Substitutions in a minibinder against a Stenotrophomonas DUF2971 protein

The target is a DUF2971 domain-containing protein from Stenotrophomonas.

Target sequence: MDRAWVQKVISVLSVARRSDLTFYDAIEARGANLPSKLYKLRGCTDFSFENLANATIHLSPASEFNDPYDTAFCADPGFLSRNSFVFGAPDNNNADDRLQQGSAPPNSLSVLVDELRDSYKICSFTERLDSILMWSHYADNHRGFAMEYDFTTCHRNDYPSLCLWPVAYTDCLLDITEVLAAAMNDKDDVNHAFTMAASLCKARDWTYEQEWRIVYPDDRTRRCMALPAPLKAVHLGARISADNALRIRDICAASGIPVHTMALSRQEYRMESHLPAG

Starting binder sequence: MKESISVKLEKGTFAEMFEAMFILLQLLFNSEEEKYKELGKNYYPAEFNLTTDEDGDLYMVMQLKKKKQ

The predicted pose of the binder on its target:
Amino acid sequence: MDRAWVQKVISVLSVARRSDLTFYDAIEARGANLPSKLYKLRGCTDFSFENLANATIHLSPASEFNDPYDTAFCADPGFLSRNSFVFGAPDNNNADDRLQQGSAPPNSLSVLVDELRDSYKICSFTERLDSILMWSHYADNHRGFAMEYDFTTCHRNDYPSLCLWPVAYTDCLLDITEVLAAAMNDKDDVNHAFTMAASLCKARDWTYEQEWRIVYPDDRTRRCMALPAPLKAVHLGARISADNALRIRDICAASGIPVHTMALSRQEYRMESHLPAG
Amino acid sequence: MKESISVKLEKGTFAEMFEAMFILLQLLFNSEEEKYKELGKNYYPAEFNLTTDEDGDLYMVMQLKKKKQ
Repeated sequence: MDRAWVQKVISVLSVARRSDLTFYDAIEARGANLPSKLYKLRGCTDFSFENLANATIHLSPASEFNDPYDTAFCADPGFLSRNSFVFGAPDNNNADDRLQQGSAPPNSLSVLVDELRDSYKICSFTERLDSILMWSHYADNHRGFAMEYDFTTCHRNDYPSLCLWPVAYTDCLLDITEVLAAAMNDKDDVNHAFTMAASLCKARDWTYEQEWRIVYPDDRTRRCMALPAPLKAVHLGARISADNALRIRDICAASGIPVHTMALSRQEYRMESHLPAG
Repeated sequence: MKESISVKLEKGTFAEMFEAMFILLQLLFNSEEEKYKELGKNYYPAEFNLTTDEDGDLYMVMQLKKKKQ
């Protein structure tokens, strides 16, 4: 899958002092490339069954993610060094560099990363239903299930139309040197859309996830939200227990949602979804 | 002549700034108030700036760009 268009979206969102591109250009590019199917993989728990039954999602702050690089950003080491009075040491290690957090300047890069990570909450979706690794990682070693959503039917005033974005996969962290330089020169010249771009950058090793994120302001009081995108199908993991399969089928029957079963492909390293005849 | 809409911030934290950007987009695209509906017909969002007024009050400002005729 070609995600080159995502880098263009990130560049539009991260420009400190603008080009001819606008935030609306990013919205249009997203809309032109929104897939008709996005999946959320879950283990079988009372909480995930409640999300399924109530058509809700759970959003988590970025500080709870397992990848210490997720949502991090960097600046040019020379720039940081020349301005070390303001920003502290030119360092981009996340949690491990927080040894002197209480003594760090307020604008140190590590403090900015922490503050940004605490400002929003995320729910992750994937374009992929066939990934062996994703079923292992996110669906309790193939014992869980996947929910299939169609975000293309969301109306303009549904919140996913404003905050569902693709993840950009790169070898390098998002570089905010120009944003920092603009902020030092004239605070009013900073385009704060870069904060959204920072939430969407991930290491190239994760490219197989083909992730999309709902990125929503975190007010610390609401972590479950109604999801207006229709649930089109549920896909049971290849190792799901009979009891959990029955429970999911009962929940889905109440809303007329078809239930598929995942199986191993006979010839390729991928999972396949099959709709039972009865 | 530039058009914009703004939201006042209390502390200027990243959380306030992110929420303000979301509120401003909702106002432009989804408000029932005639002022914002008229703006949404004629303008789209360009960028988000932080500004301070004469009284020292802090605002997130969404700059608008006029749609084609």

All structures and binding effects described here are computed predictions rather than measurements.

1. Problem: What does F18M do in the binder's first helix? Solution: Predicted affinity falls, and F18 stays. The phenylalanine rests against target Y120, M196, V215, Y216 and P217, whereas methionine loses M196 and Y216. A slender, flexible chain probably fills this hydrophobic patch less well.

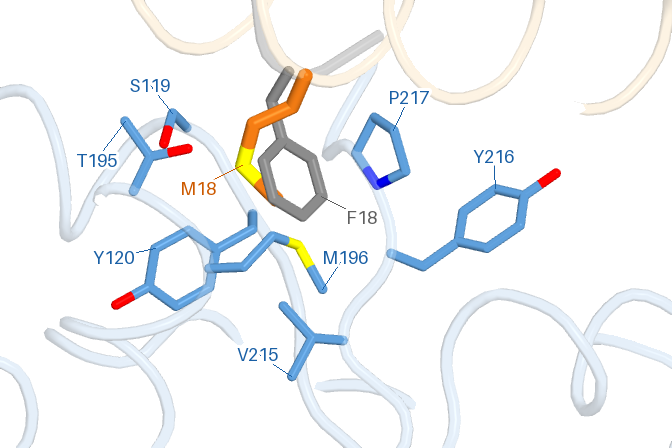
F18M near target Y120, M196, V215 and P217, with the old side chain gray, the new one orange and target residues blue. Only one of the repeated predictions is pictured each time, with dashes for its possible hydrogen bonds; the discussion ignores those that don't recur across predictions.

2. Problem: How does E47Y, in the binder's second strand, fare? Solution: It scores above the parent sequence and is carried forward. Both side chains touch target R18 and N191, but tyrosine adds a hydrogen bond to R18. That gain may outweigh the loss of a hydrogen bond from binder N49 to the target's V190 backbone.

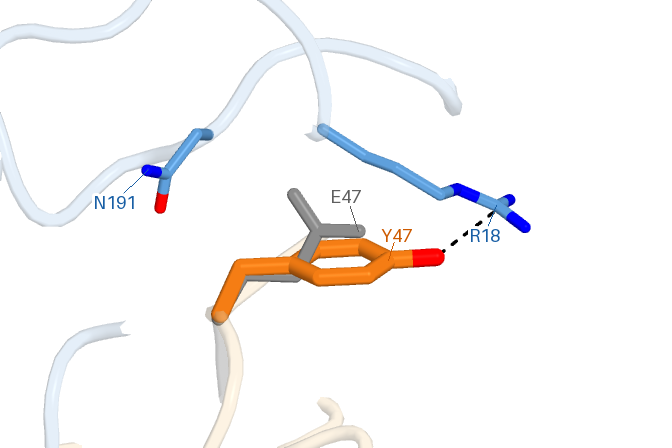
E47Y beside target R18 and N191.

3. Problem: What happens when F22Y in the first helix accompanies Y44H in the second strand? Solution: Predicted affinity rises, and both substitutions enter the parent sequence. Binder Y22 stays against target L162, C163 and Y216 but leaves P217, while binder H44 keeps target Y24 and leaves T22. These contacts do not explain the gain, and neither substitution can be credited alone.

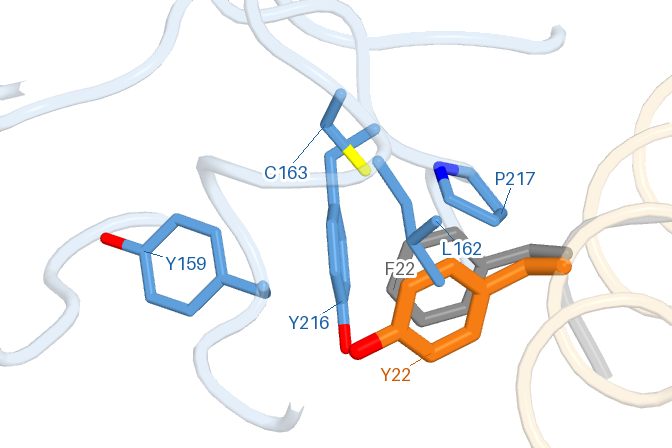
F22Y among target L162, C163, Y216 and P217.

4. Problem: What follows from A46I in the second strand? Solution: The variant scores far below the parent sequence and is dropped. The backbone hydrogen bond with target F23 survives, but alanine's contact with target T22 disappears. Where the two backbones run this close, there may be little room for a branched side chain.

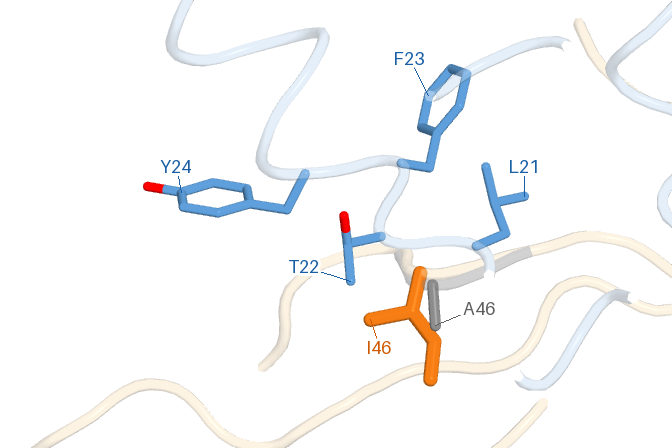
A46I alongside target L21, T22, F23 and Y24.

5. Problem: How does Y22F in the helix perform together with H44N in the strand? Solution: Predicted affinity is about the same, so Y22 and H44 remain. Binder F22 retains target L162, C163 and Y216 and adds Y159 and P217, while binder N44 still meets target Y24. Unless the two effects cancel, neither the hydroxyl at 22 nor a ring at 44 seems essential.

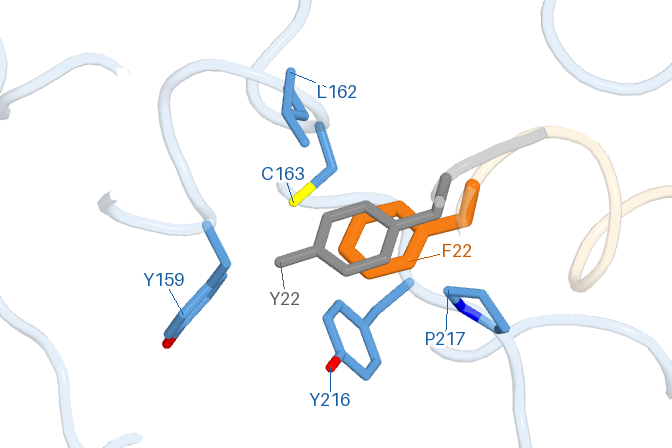
Y22F with target Y159, L162, C163, Y216 and P217.

6. Problem: Suppose the second strand takes both P45S and T51D: what results? Solution: Predicted affinity falls steeply, and neither is kept. Serine preserves the backbone hydrogen bond with target Y24 but gives up proline's packing against target F23 and Y24. Binder T51 only grazes target D188, and aspartate there brings two negative charges together. Lost packing, repulsion or both could be responsible.

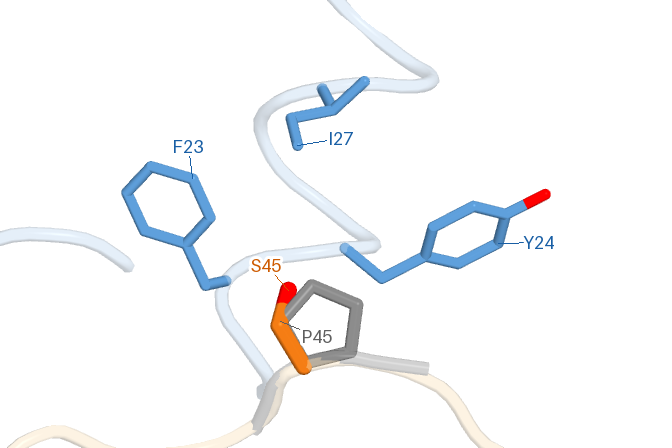
P45S next to target F23, Y24 and I27.

7. Problem: What comes of pairing Y22H in the helix with F48L in the strand? Solution: This variant scores far below the parent sequence, which stands. Binder H22 touches target P217 in place of L162, C163 and Y216. Binder L48 trades target F23 for A193, and its backbone keeps the hydrogen bond with target H192 but loses the one to N191. Binder M21 also parts from H192. Either large aromatic side chain may be needed to cover hydrophobic surface, but their effects cannot be separated here.

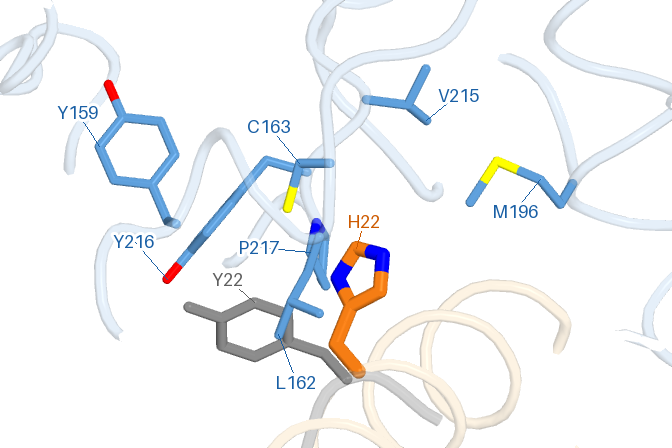
Y22H amid target L162, C163, Y216 and P217.

8. Problem: What is the effect of A15G in the first helix? Solution: The variant scores about level with the parent sequence, and A15 is retained. Alanine's methyl group lies against target S119, which glycine hardly reaches. This small contact apparently contributes little.

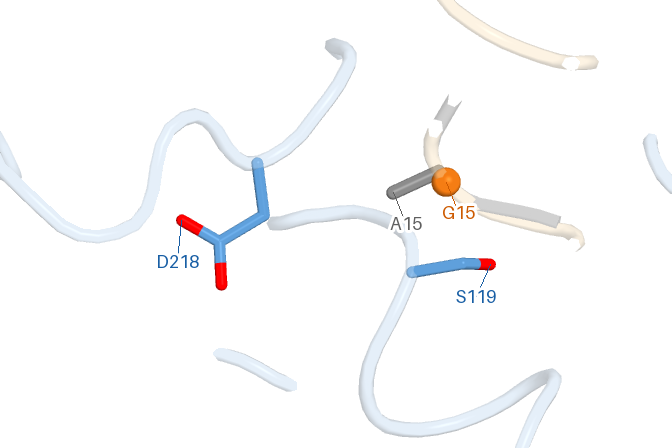
A15G near target S119 and D218.

9. Problem: Where does L50K, in the second strand, leave the design? Solution: Predicted affinity hardly moves, so L50 stays. Leucine sits against target H192, whereas lysine only brushes K187, D188 and H192. Meanwhile binder N49 gains a hydrogen bond to the target's D188 backbone, which may offset the looser packing.

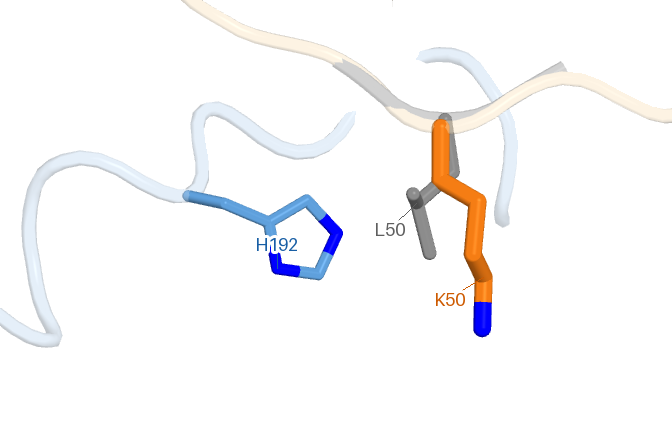
L50K beside target H192.

10. Problem: What does F18L do in the first helix? Solution: Predicted affinity rises, and L18 joins the parent sequence. Leucine keeps target Y120, M196, V215 and P217 and exchanges T195 for Y216, while binder N49 gains a hydrogen bond to the target's D188 backbone. Unlike methionine, leucine holds on to M196, suggesting that this patch rewards a good hydrophobic fit more than aromatic character.

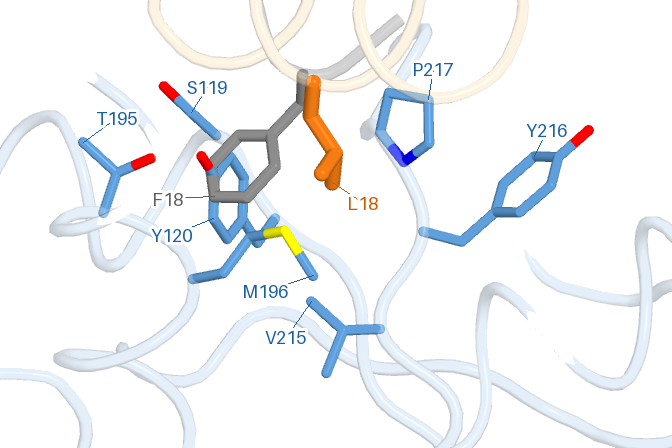
F18L among target Y120, T195, M196, V215, Y216 and P217.

11. Problem: How does the second strand respond to N49R? Solution: The variant scores roughly the same as the parent sequence and is not adopted. Arginine still touches target D188, but forms a salt bridge with it in place of asparagine's hydrogen bond to its backbone. Binder M17 also loses target H192. One polar interaction seems to replace another without net benefit.

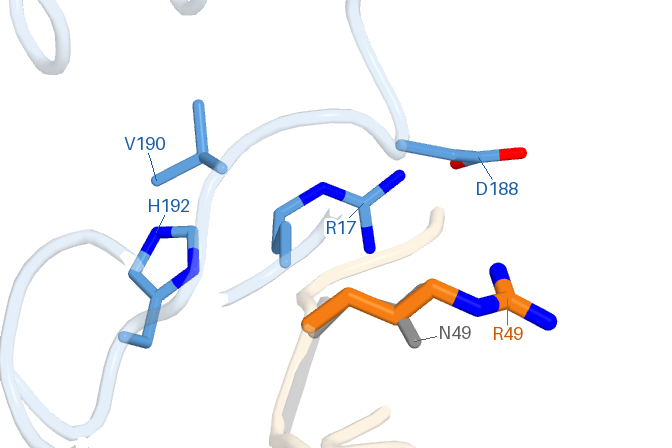
N49R with target R17, D188, V190 and H192.

12. Problem: What if the first helix carries both Y22F and F29E? Solution: There is a large fall in predicted affinity, and both are discarded. Binder F22 keeps the ring's packing but lacks the hydrogen bond that Y22 now makes to the target's V215 backbone. Binder F29 leans on target I27, whereas glutamate merely skims R156, and binder M21 loses target H192. Since Y22F is tolerated in variant 5, replacing hydrophobic F29 with a charge is the likelier cause, though it is not tested alone.

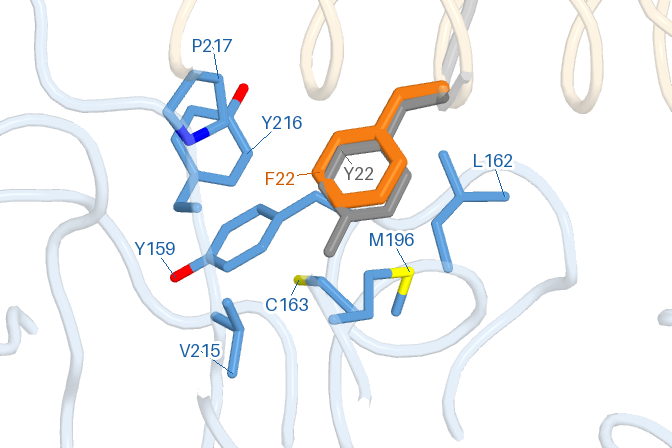
Y22F near target L162, C163, V215, Y216 and P217.

13. Problem: How does E19Q in the first helix compare? Solution: Predicted affinity is essentially unchanged, and E19 remains. Either side chain lies against target P217, although binder M17 loses target H192 in the variant. The negative charge appears unimportant to this contact.

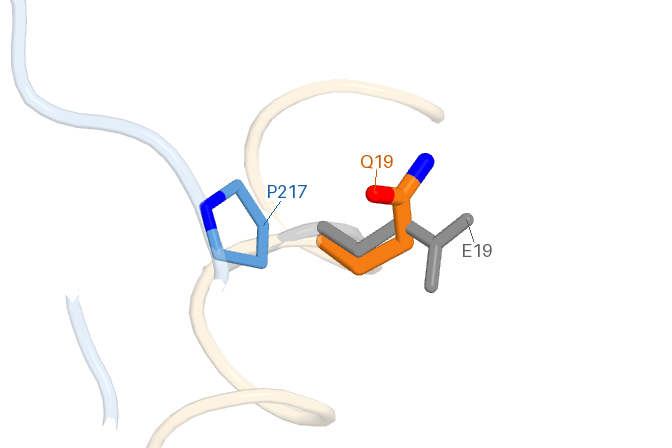
E19Q next to target P217.

14. Problem: What does G56P bring about in the binder's third strand? Solution: It scores far below the parent sequence, so G56 is kept. Glycine has no lasting contact with the target, and the variant cannot be placed on the target reliably, so contacts offer no explanation. Proline may forbid a backbone shape that the binder's fold needs.

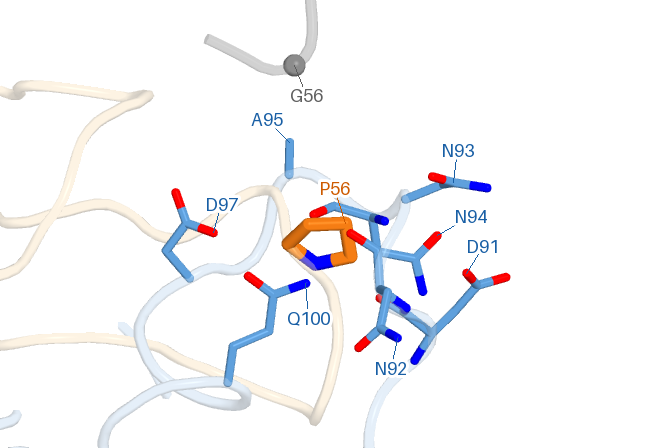
G56P, with the variant overlaid on the parent sequence's pose, shown with target D91 to A95, D97 and Q100.

15. Problem: What do H44V and N49P do together in the second strand? Solution: The variant scores on a par with the parent sequence, and neither is carried forward. Binder V44 still meets target Y24, and binder P49 touches target D188 without asparagine's hydrogen bond. The backbone of binder F48 gains a hydrogen bond to target H192, while binder M21 and P45 lose target H192 and F23, respectively. Gains and losses may roughly balance.

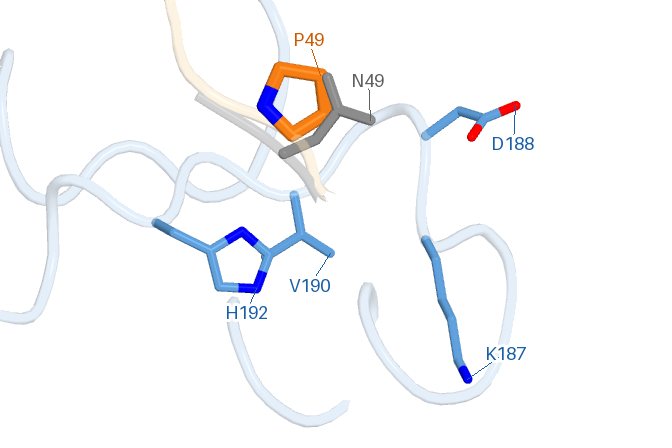
N49P beside target K187, D188, V190 and H192.

The best design overall is variant 10, which carries F18L, F22Y, Y44H and E47Y. It scores far above the starting binder, and its interface is predicted with confidence.

Final binder sequence: MKESISVKLEKGTFAEMLEAMYILLQLLFNSEEEKYKELGKNYHPAYFNLTTDEDGDLYMVMQLKKKKQ

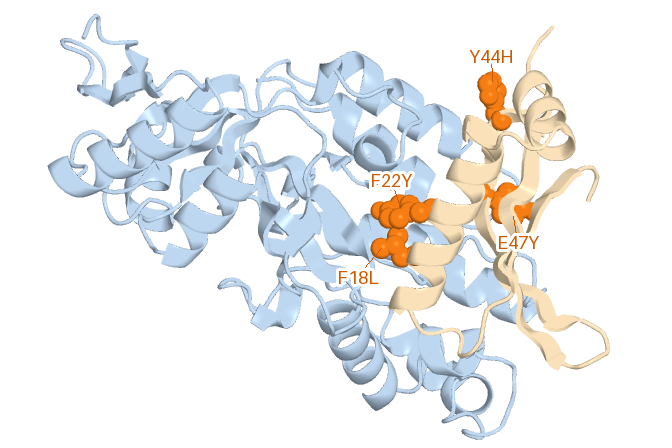
The whole final complex, with the target pale blue, the binder pale orange and side chains that differ from the start as orange spheres.

What, then, does this target want? The predictions favor a helix with a hydrophobic face beside a strand that hydrogen-bonds to the target's backbone. On the helix, binder position 18 faces target Y120, M196 and V215 to P217, and prefers leucine to phenylalanine, with methionine last. Position 22 appears to suit tyrosine or phenylalanine against target L162, C163 and Y216, and position 29 probably needs to stay hydrophobic near target I27. Binder F14 and L25, never varied, extend this face onto target L112 and L116, and F23 and L162, respectively.

On the strand, the predictions favor keeping binder P45, a small A46 and F48, whose backbones pair with target Y24, F23 and H192, and they favor tyrosine over glutamate at 47, near target N191. Binder positions 15, 19, 44, 49 and 50 look more permissive. The substitutions most clearly to avoid are A46I and G56P, each of which sharply lowers predicted affinity alone. The evidence against serine at 45, aspartate at 51 near target D188, histidine at 22, leucine at 48 and glutamate at 29 comes only from paired substitutions, so each is suspect but its own cost is unknown.